# Minibinder designs against a Flavobacteriales DUF6265 protein

The target was the DUF6265 domain-containing protein from a Flavobacteriales bacterium.

Target sequence: MKRLPWHMLLCALVTVCGCGGPPPRTTATAPDATGPGWALAQALLGAWVDSTSRDSFLMVEAWERVDDSTLAGIGHVLAGRDTVFVEHLRLERRGGSLVYAALPGGQRNGTWTRFTAVPTGGDTLLFSDPRHDFPQHIRYVRDDAGWHATIAGTVQGAPQAEQFRFRPR

Starting minibinder sequence: MTKKEMKEKLVNKMVPHLPPKYQDVVEAVKGVVLKIKNDEDLKELARREAKKAGLDDEETKKLVKLVMEIVRILRRYFPFDD

The two are predicted to dock like this:
Amino acid sequence: MKRLPWHMLLCALVTVCGCGGPPPRTTATAPDATGPGWALAQALLGAWVDSTSRDSFLMVEAWERVDDSTLAGIGHVLAGRDTVFVEHLRLERRGGSLVYAALPGGQRNGTWTRFTAVPTGGDTLLFSDPRHDFPQHIRYVRDDAGWHATIAGTVQGAPQAEQFRFRPR
Amino acid sequence: MTKKEMKEKLVNKMVPHLPPKYQDVVEAVKGVVLKIKNDEDLKELARREAKKAGLDDEETKKLVKLVMEIVRILRRYFPFDD
Repeated sequence: MKRLPWHMLLCALVTVCGCGGPPPRTTATAPDATGPGWALAQALLGAWVDSTSRDSFLMVEAWERVDDSTLAGIGHVLAGRDTVFVEHLRLERRGGSLVYAALPGGQRNGTWTRFTAVPTGGDTLLFSDPRHDFPQHIRYVRDDAGWHATIAGTVQGAPQAEQFRFRPR
Repeated sequence: MTKKEMKEKLVNKMVPHLPPKYQDVVEAVKGVVLKIKNDEDLKELARREAKKAGLDDEETKKLVKLVMEIVRILRRYFPFDD
């Protein structure tokens, strides 16, 4: 005898929302702790020539990725078609910072010279070690065409710098 | 190999690539190039040695620029020592 009114279907839809409180939030995303300038350092990948080099000698630099925390570089001094000098380079990401390392002459039993990254602006990689005689600072500034590289410090208390303008090779 | 030996080896590899007219002058200043810490003193020495070798003013300017380019390369890879 009892008819179900069509209004009871609407009530049934309303009562299905009697769920508990909102679902628990998932854990907050942890901040990525990348060292200063690692993202900028990826722009070093490739081959570069110093556009301020003279006719007799040319300085070139090339970088490649070794793994997720390491770039490997090589510097050459060219005289005509001859390679007269080689330097091995590394950039290593360590605990949210970068370490720049250089091995002049490429000697396997040689001593690597290390510089630690200093926090800077978004277009600048700055590496320092005040204990070196010279340079105490190595700086790469990204520009539209490449990098403005500077080595700087003091020699016998006087400021000294050398600059290189790397452009794509 | 010591830093001094690497610097000397690098300079010795560079000299044969220089124009012949400049090679003897660079050899004459090489010992100072390896040790000099004052750019103006080295430029003055290079000018004197160029004049002694009979280079004209334009050749002397080119020689001084070349000596300073060698120093720039050495400074990049080998800090100056006492």

All structures and effects on binding described here came from predicted complexes and their interface scores, and none were measured.

## L10V

The change L10V left predicted binding about level with the reference, the best design so far, which at this point was the starting sequence. In the binder's first helix, L10 lay against target V84 and F85. The shorter valine kept only F85, but binder M14 now reached V84, which may have made up for the loss. The change was not carried forward.

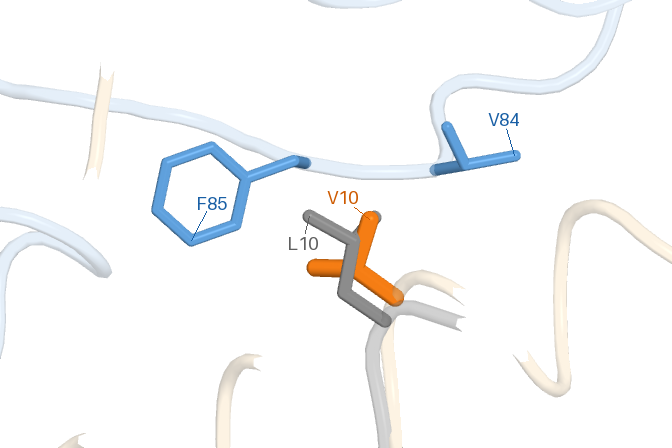
L10V beside target V84 and F85, with the old side chain in gray, the new one in orange and target residues in blue. In every panel, a dashed line is a polar contact in that particular model; some don't hold up in repeat predictions, and the text doesn't count them.

## L18H

With L18H, the design fell far behind the reference in the prediction. L18, in the loop after the binder's first helix, had rested on target F57. The histidine design could not be placed reliably on the target, so its contacts could not be read. A rigid, polar ring may have been a poor fit beside that phenylalanine, and leucine stayed.

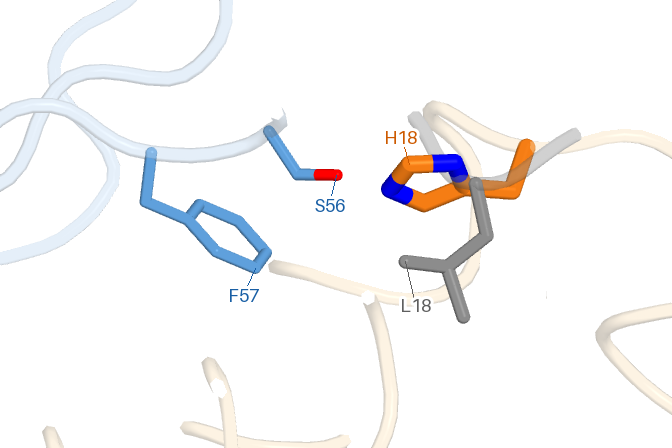
L18H with target S56 and F57.

## K37T/K52R/E58A/I73V

Together, K37T/K52R/E58A/I73V scored about the same as the reference. Binder loop position 37 only grazed target Q156 as either lysine or threonine, while positions 52 and 58, in the third and fourth helices, had no lasting target contact before or after.

I73, in the fourth helix, had nestled against target F57, M59 and V77. Valine, one carbon smaller, kept M59 and V77 but lost F57, and binder E69 gained contact with target R54. The nonpolar patch seemed to tolerate a smaller side chain, although opposing effects could have cancelled. The reference was unchanged.

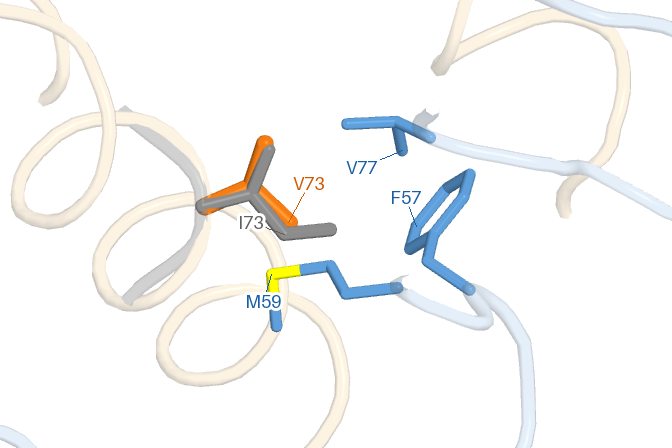
I73V with target F57, M59 and V77.

## M14D

M14D was predicted to impair binding severely. M14, in the binder's first helix, had lain against target F57, and with aspartate the complex had no dependable arrangement. Replacing a long, flexible, nonpolar side chain with a short acid probably removed useful packing and put a charge where water could not easily reach it. Methionine was kept.

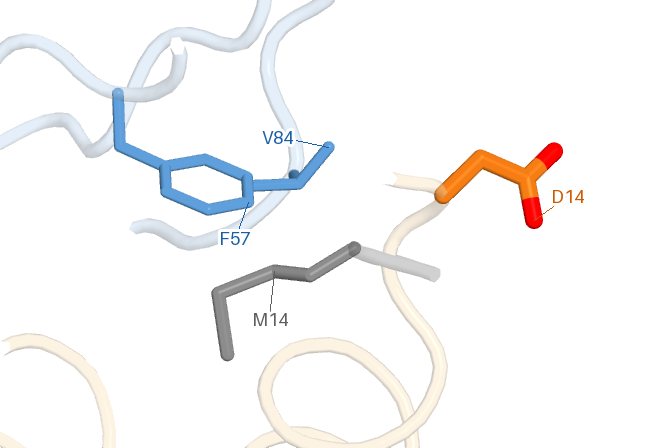
M14D, overlaid on the reference pose, with target F57 and V84.

## L18N

Predicted binding was weaker with L18N. Where the binder's loop leucine had sat against target F57, asparagine only brushed S56 and F57. Asparagine resembles leucine in shape, but its amide needs hydrogen-bond partners, so it may have paid for leaving water while gaining little from the aromatic ring. The change was dropped.

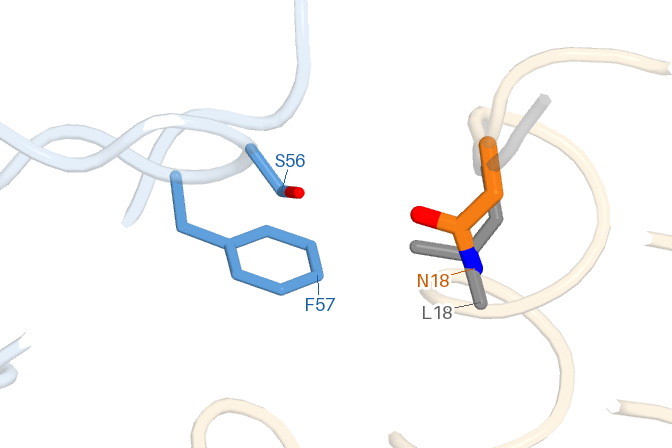
L18N with target S56 and F57.

## K13H/L66Y/R75H/R76L

The design carrying K13H/L66Y/R75H/R76L was far inferior by the score. Binder K13, in the first helix, had touched target V84, and L66, in the fourth, had skimmed S56. Further along the fourth helix, R75 had lain against target F134 and formed a salt bridge with E162, while R76 had contacted M59 and F164 and formed a salt bridge with E87.

The model was too uncertain to show what the new residues did. Losing both arginines was a plausible cause, since leucine cannot pair with an acid and histidine is shorter and mostly neutral. The changes were not separated, however, and none was kept.

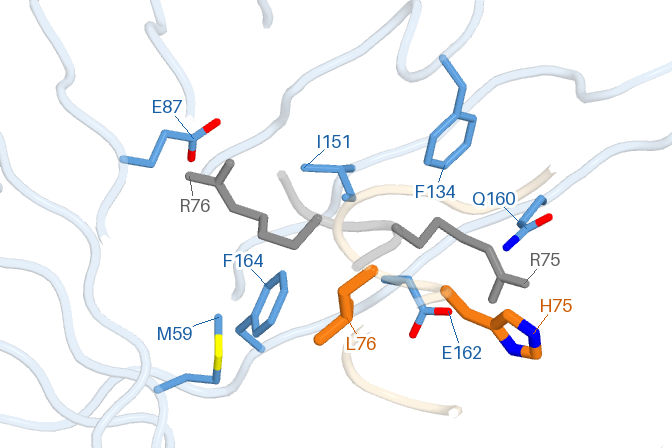
R76L and R75H among target residues including M59, E87, F134, E162 and F164.

## L18A

L18A made little difference to predicted binding. Alanine in this binder loop had no consistent target contact, but neighboring binder H17 moved against target F57, which leucine had covered. The leucine contact therefore seemed replaceable, suggesting that histidine and asparagine had suffered from what they introduced more than from what they removed. The reference retained L18.

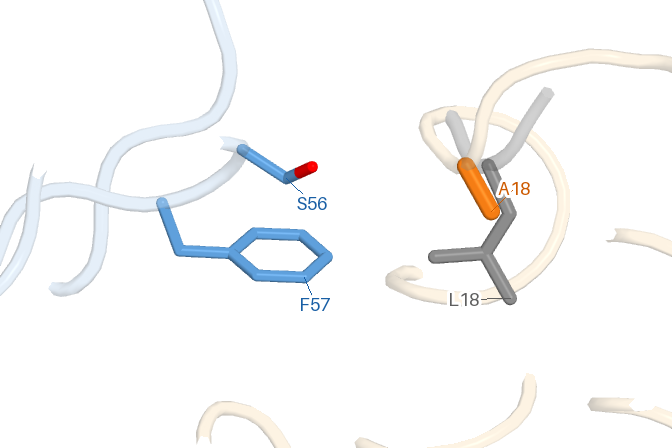
L18A with target S56 and F57.

## L18Q/L66F/R75Q/F80Y

L18Q/L66F/R75Q/F80Y came out far behind in the prediction. In the reference, binder L18 met target F57, L66 lightly touched S56, and R75 contacted F134 and paired with E162. F80, in the binder's C-terminal loop, had no regular partner.

No trustworthy placement emerged for the new design. Glutamine put another polar group at position 18 and removed the positive charge at 75. Either could have mattered, as could the aromatic changes at 66 and 80, and the whole set was discarded.

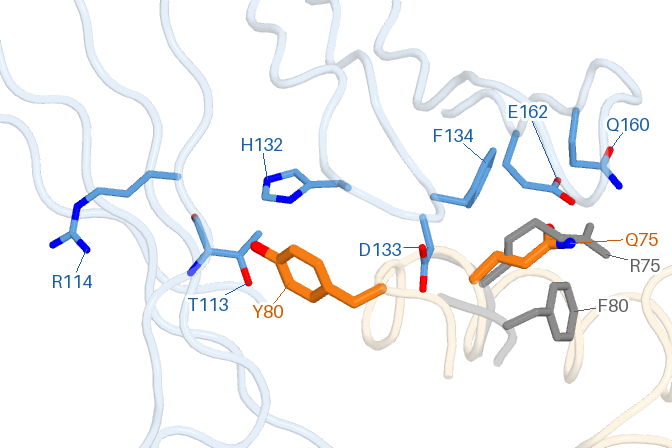
F80Y and R75Q, overlaid on the reference pose, with target residues including D133, F134, Q160 and E162.

## M6H/H17L/R72Y/F80R

Predicted binding was much weaker for M6H/H17L/R72Y/F80R. In the binder's first helix, M6 had grazed target P104, G105 and Q107, while H17 had lain against A79 and D82 and hydrogen-bonded to D82. Binder F80 had made no stable contact. R72, in the fourth helix, had formed a salt bridge with target D50, hydrogen-bonded to T52 and the Q163 backbone, and rested against E162 and F164.

The new design's position on the target was unresolved. Tyrosine could not supply arginine's charge, nor leucine histidine's hydrogen bond, so these were likely liabilities, though neither was tested alone. The reference stood.

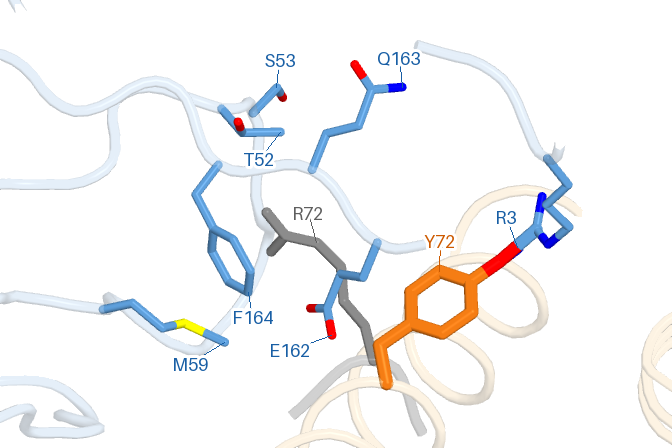
R72Y among target residues including T52, S53, E162, Q163 and F164.

## F80P

F80P was predicted to improve binding. Phenylalanine in the binder's C-terminal loop had found no steady partner, whereas proline settled against target V155. Binder P79 lost its contact with target F134, and binder E69 gained one with R54. Proline restricts the backbone, and following P79 it may have stiffened the tail in a shape that brought its nonpolar ring to the target. This design became the reference.

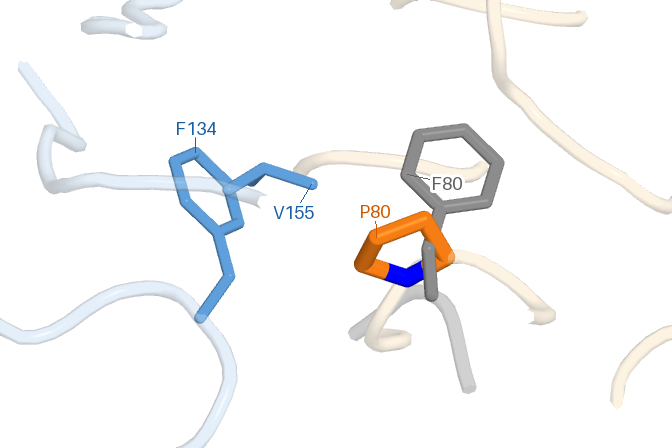
F80P with target F134 and V155.

## K37T/D41Y/I70M/F78L

Added to F80P, K37T/D41Y/I70M/F78L proved superior by the score. Binder positions 37, in a loop, and 41, in the third helix, had no persistent target contact with either residue. Position 70, in the fourth helix, only skimmed target F57 as isoleucine or methionine. In the C-terminal loop, F78 had met target F85, and leucine kept that contact while also reaching P104. Binder E69 lost its contact with target R54.

The more flexible leucine may have fitted this nonpolar surface better, but no design isolated it, and the other changes could have acted through the binder's fold. All four were carried into the new reference.

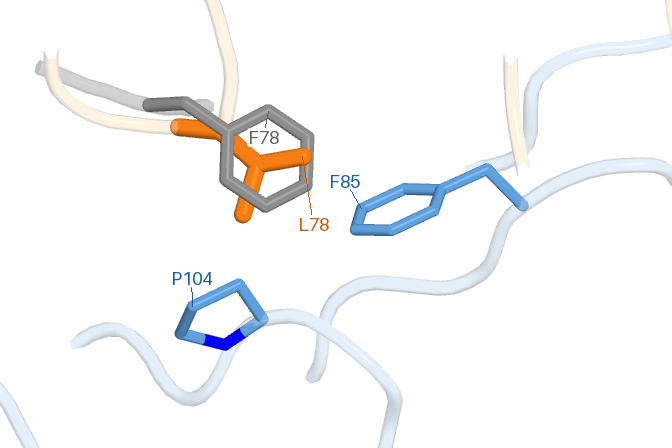
F78L with target F85 and P104.

## L10V/D39N/L66P/R72H

L10V/D39N/L66P/R72H was far inferior to that reference by the score. Binder V10 again kept target F85 and lost V84. D39N, in the third helix, removed a negative charge near target E162 and made no lasting contact. Binder L66 now lay against target F57 in the reference, and proline only brushed S56 and F57.

Histidine at binder position 72 hydrogen-bonded to target D50, T52 and E162 and touched S53, E162 and F164, but it lacked arginine's salt bridge to D50 and bond to the Q163 backbone. Binder E69 gained contact with target D55 and hydrogen bonds to the D55 and S56 backbone.

The new hydrogen bonds did not rescue the design. Since L10V had been neutral in the starting sequence, the lost salt bridge and a proline distorting the fourth helix were likelier explanations, though unproven. None of the changes was adopted.

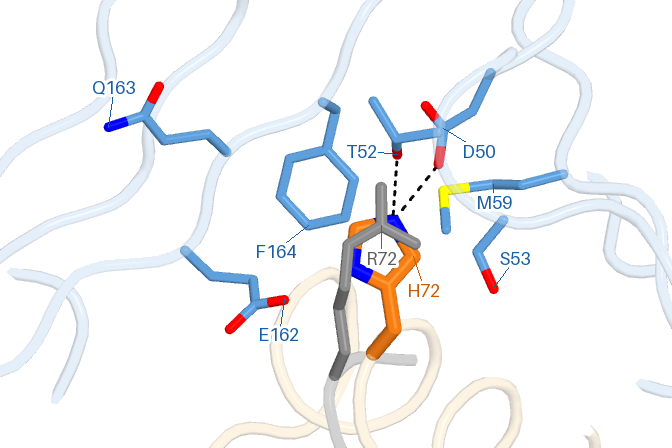
R72H among target residues including D50, T52, S53, E162 and F164.

## K3E/M6F/K13M/M14E

The first-helix changes K3E/M6F/K13M/M14E made predicted binding far weaker. In the reference, binder K3 contacted target P104, M6 lightly touched F85, P104, G105 and Q107, K13 met V84, and M14 met F57. The altered helix gave no credible bound model. An acid at position 14 echoed M14D and might have been enough to cause this, although the other changes could have contributed. The reference was retained.

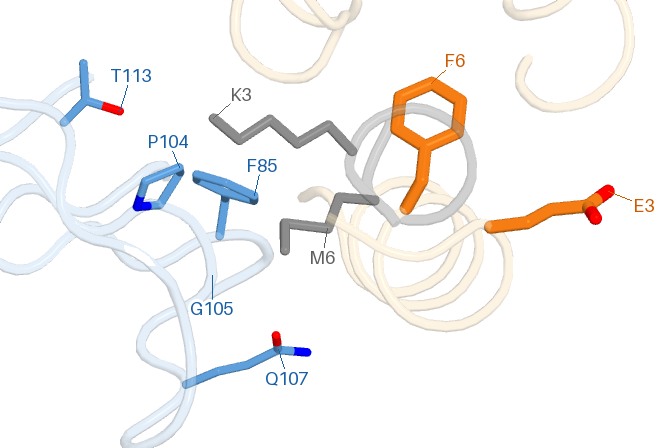
M6F and K3E, overlaid on the reference pose, with target F85, P104, G105, Q107 and T113.

## E69A

The E69A design came out behind in the prediction. In the reference, E69 in the binder's fourth helix sat close to the like charge of target D50 but also hydrogen-bonded to S53. Alanine removed both features and only grazed S56. The hydrogen bond may have been worth more than the repulsion cost, and glutamate stayed.

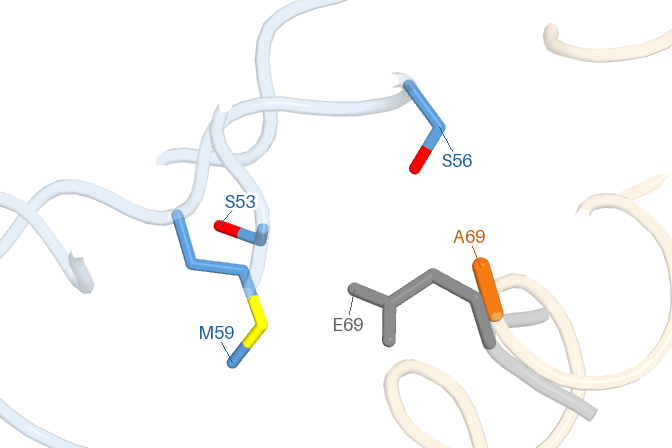
E69A with target S53, S56 and M59.

## L18Y

L18Y was predicted to impair binding greatly. Tyrosine in the binder loop kept leucine's contact with target F57 and added S56. Binder H17 gained contact with target F57 but lost its hydrogen bond to D82. Elsewhere, binder K3 formed a salt bridge with target D133, and binder E69 hydrogen-bonded to S56.

The bulky ring may have shifted H17 away from its partner, but the contacts alone did not explain so large a drop. The change was not kept.

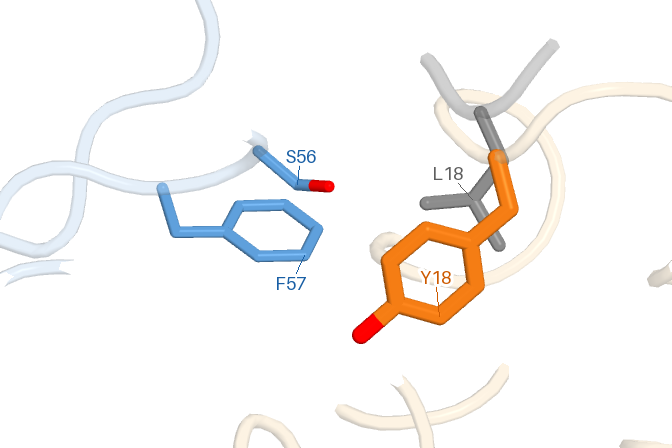
L18Y with target S56 and F57.

## The final design

The best design overall carried K37T/D41Y/I70M/F78L/F80P. It came out far ahead of the starting design in the prediction, with a confidently modelled interface.

Final sequence: MTKKEMKEKLVNKMVPHLPPKYQDVVEAVKGVVLKITNDEYLKELARREAKKAGLDDEETKKLVKLVMEMVRILRRYLPPDD

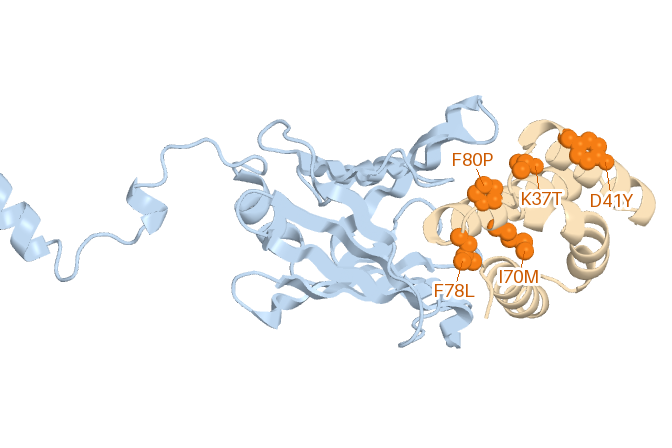
The whole final complex, with the target in pale blue, the binder in pale orange and the side chains that differ from the start as orange spheres.

## What the predictions favored

The predictions favored nonpolar coverage of target F57, M59, V77, V84 and F85, supplied mainly by binder L10, M14, L18, L66, I73, Y77 and L78. Some trimming was tolerated: valine at 10, alanine at 18 and, among other changes, valine at 73. In the binder's tail, proline was preferred to phenylalanine at 80 and lay against target F134 and V155 in the final model. L78 reached target P104, though its separate benefit was untested.

The target's acids were met by arginines on the binder's fourth helix, with R72 paired to D50, R75 to E162, and R76 to E61 and E87. R76 also hydrogen-bonded to target Y100. Every design that replaced any of these arginines fell far behind, although always alongside other changes. The favored designs also kept hydrogen bonds from binder H17 to target D82 and, in the final model, from binder E69 to target S53.

The predictions argued against an acid at binder position 14, polar or bulky aromatic side chains at 18, and shortening E69 to alanine merely to relieve a nearby like charge. Less certainly, they also disfavored proline at 66, within the helix that carried much of the interface.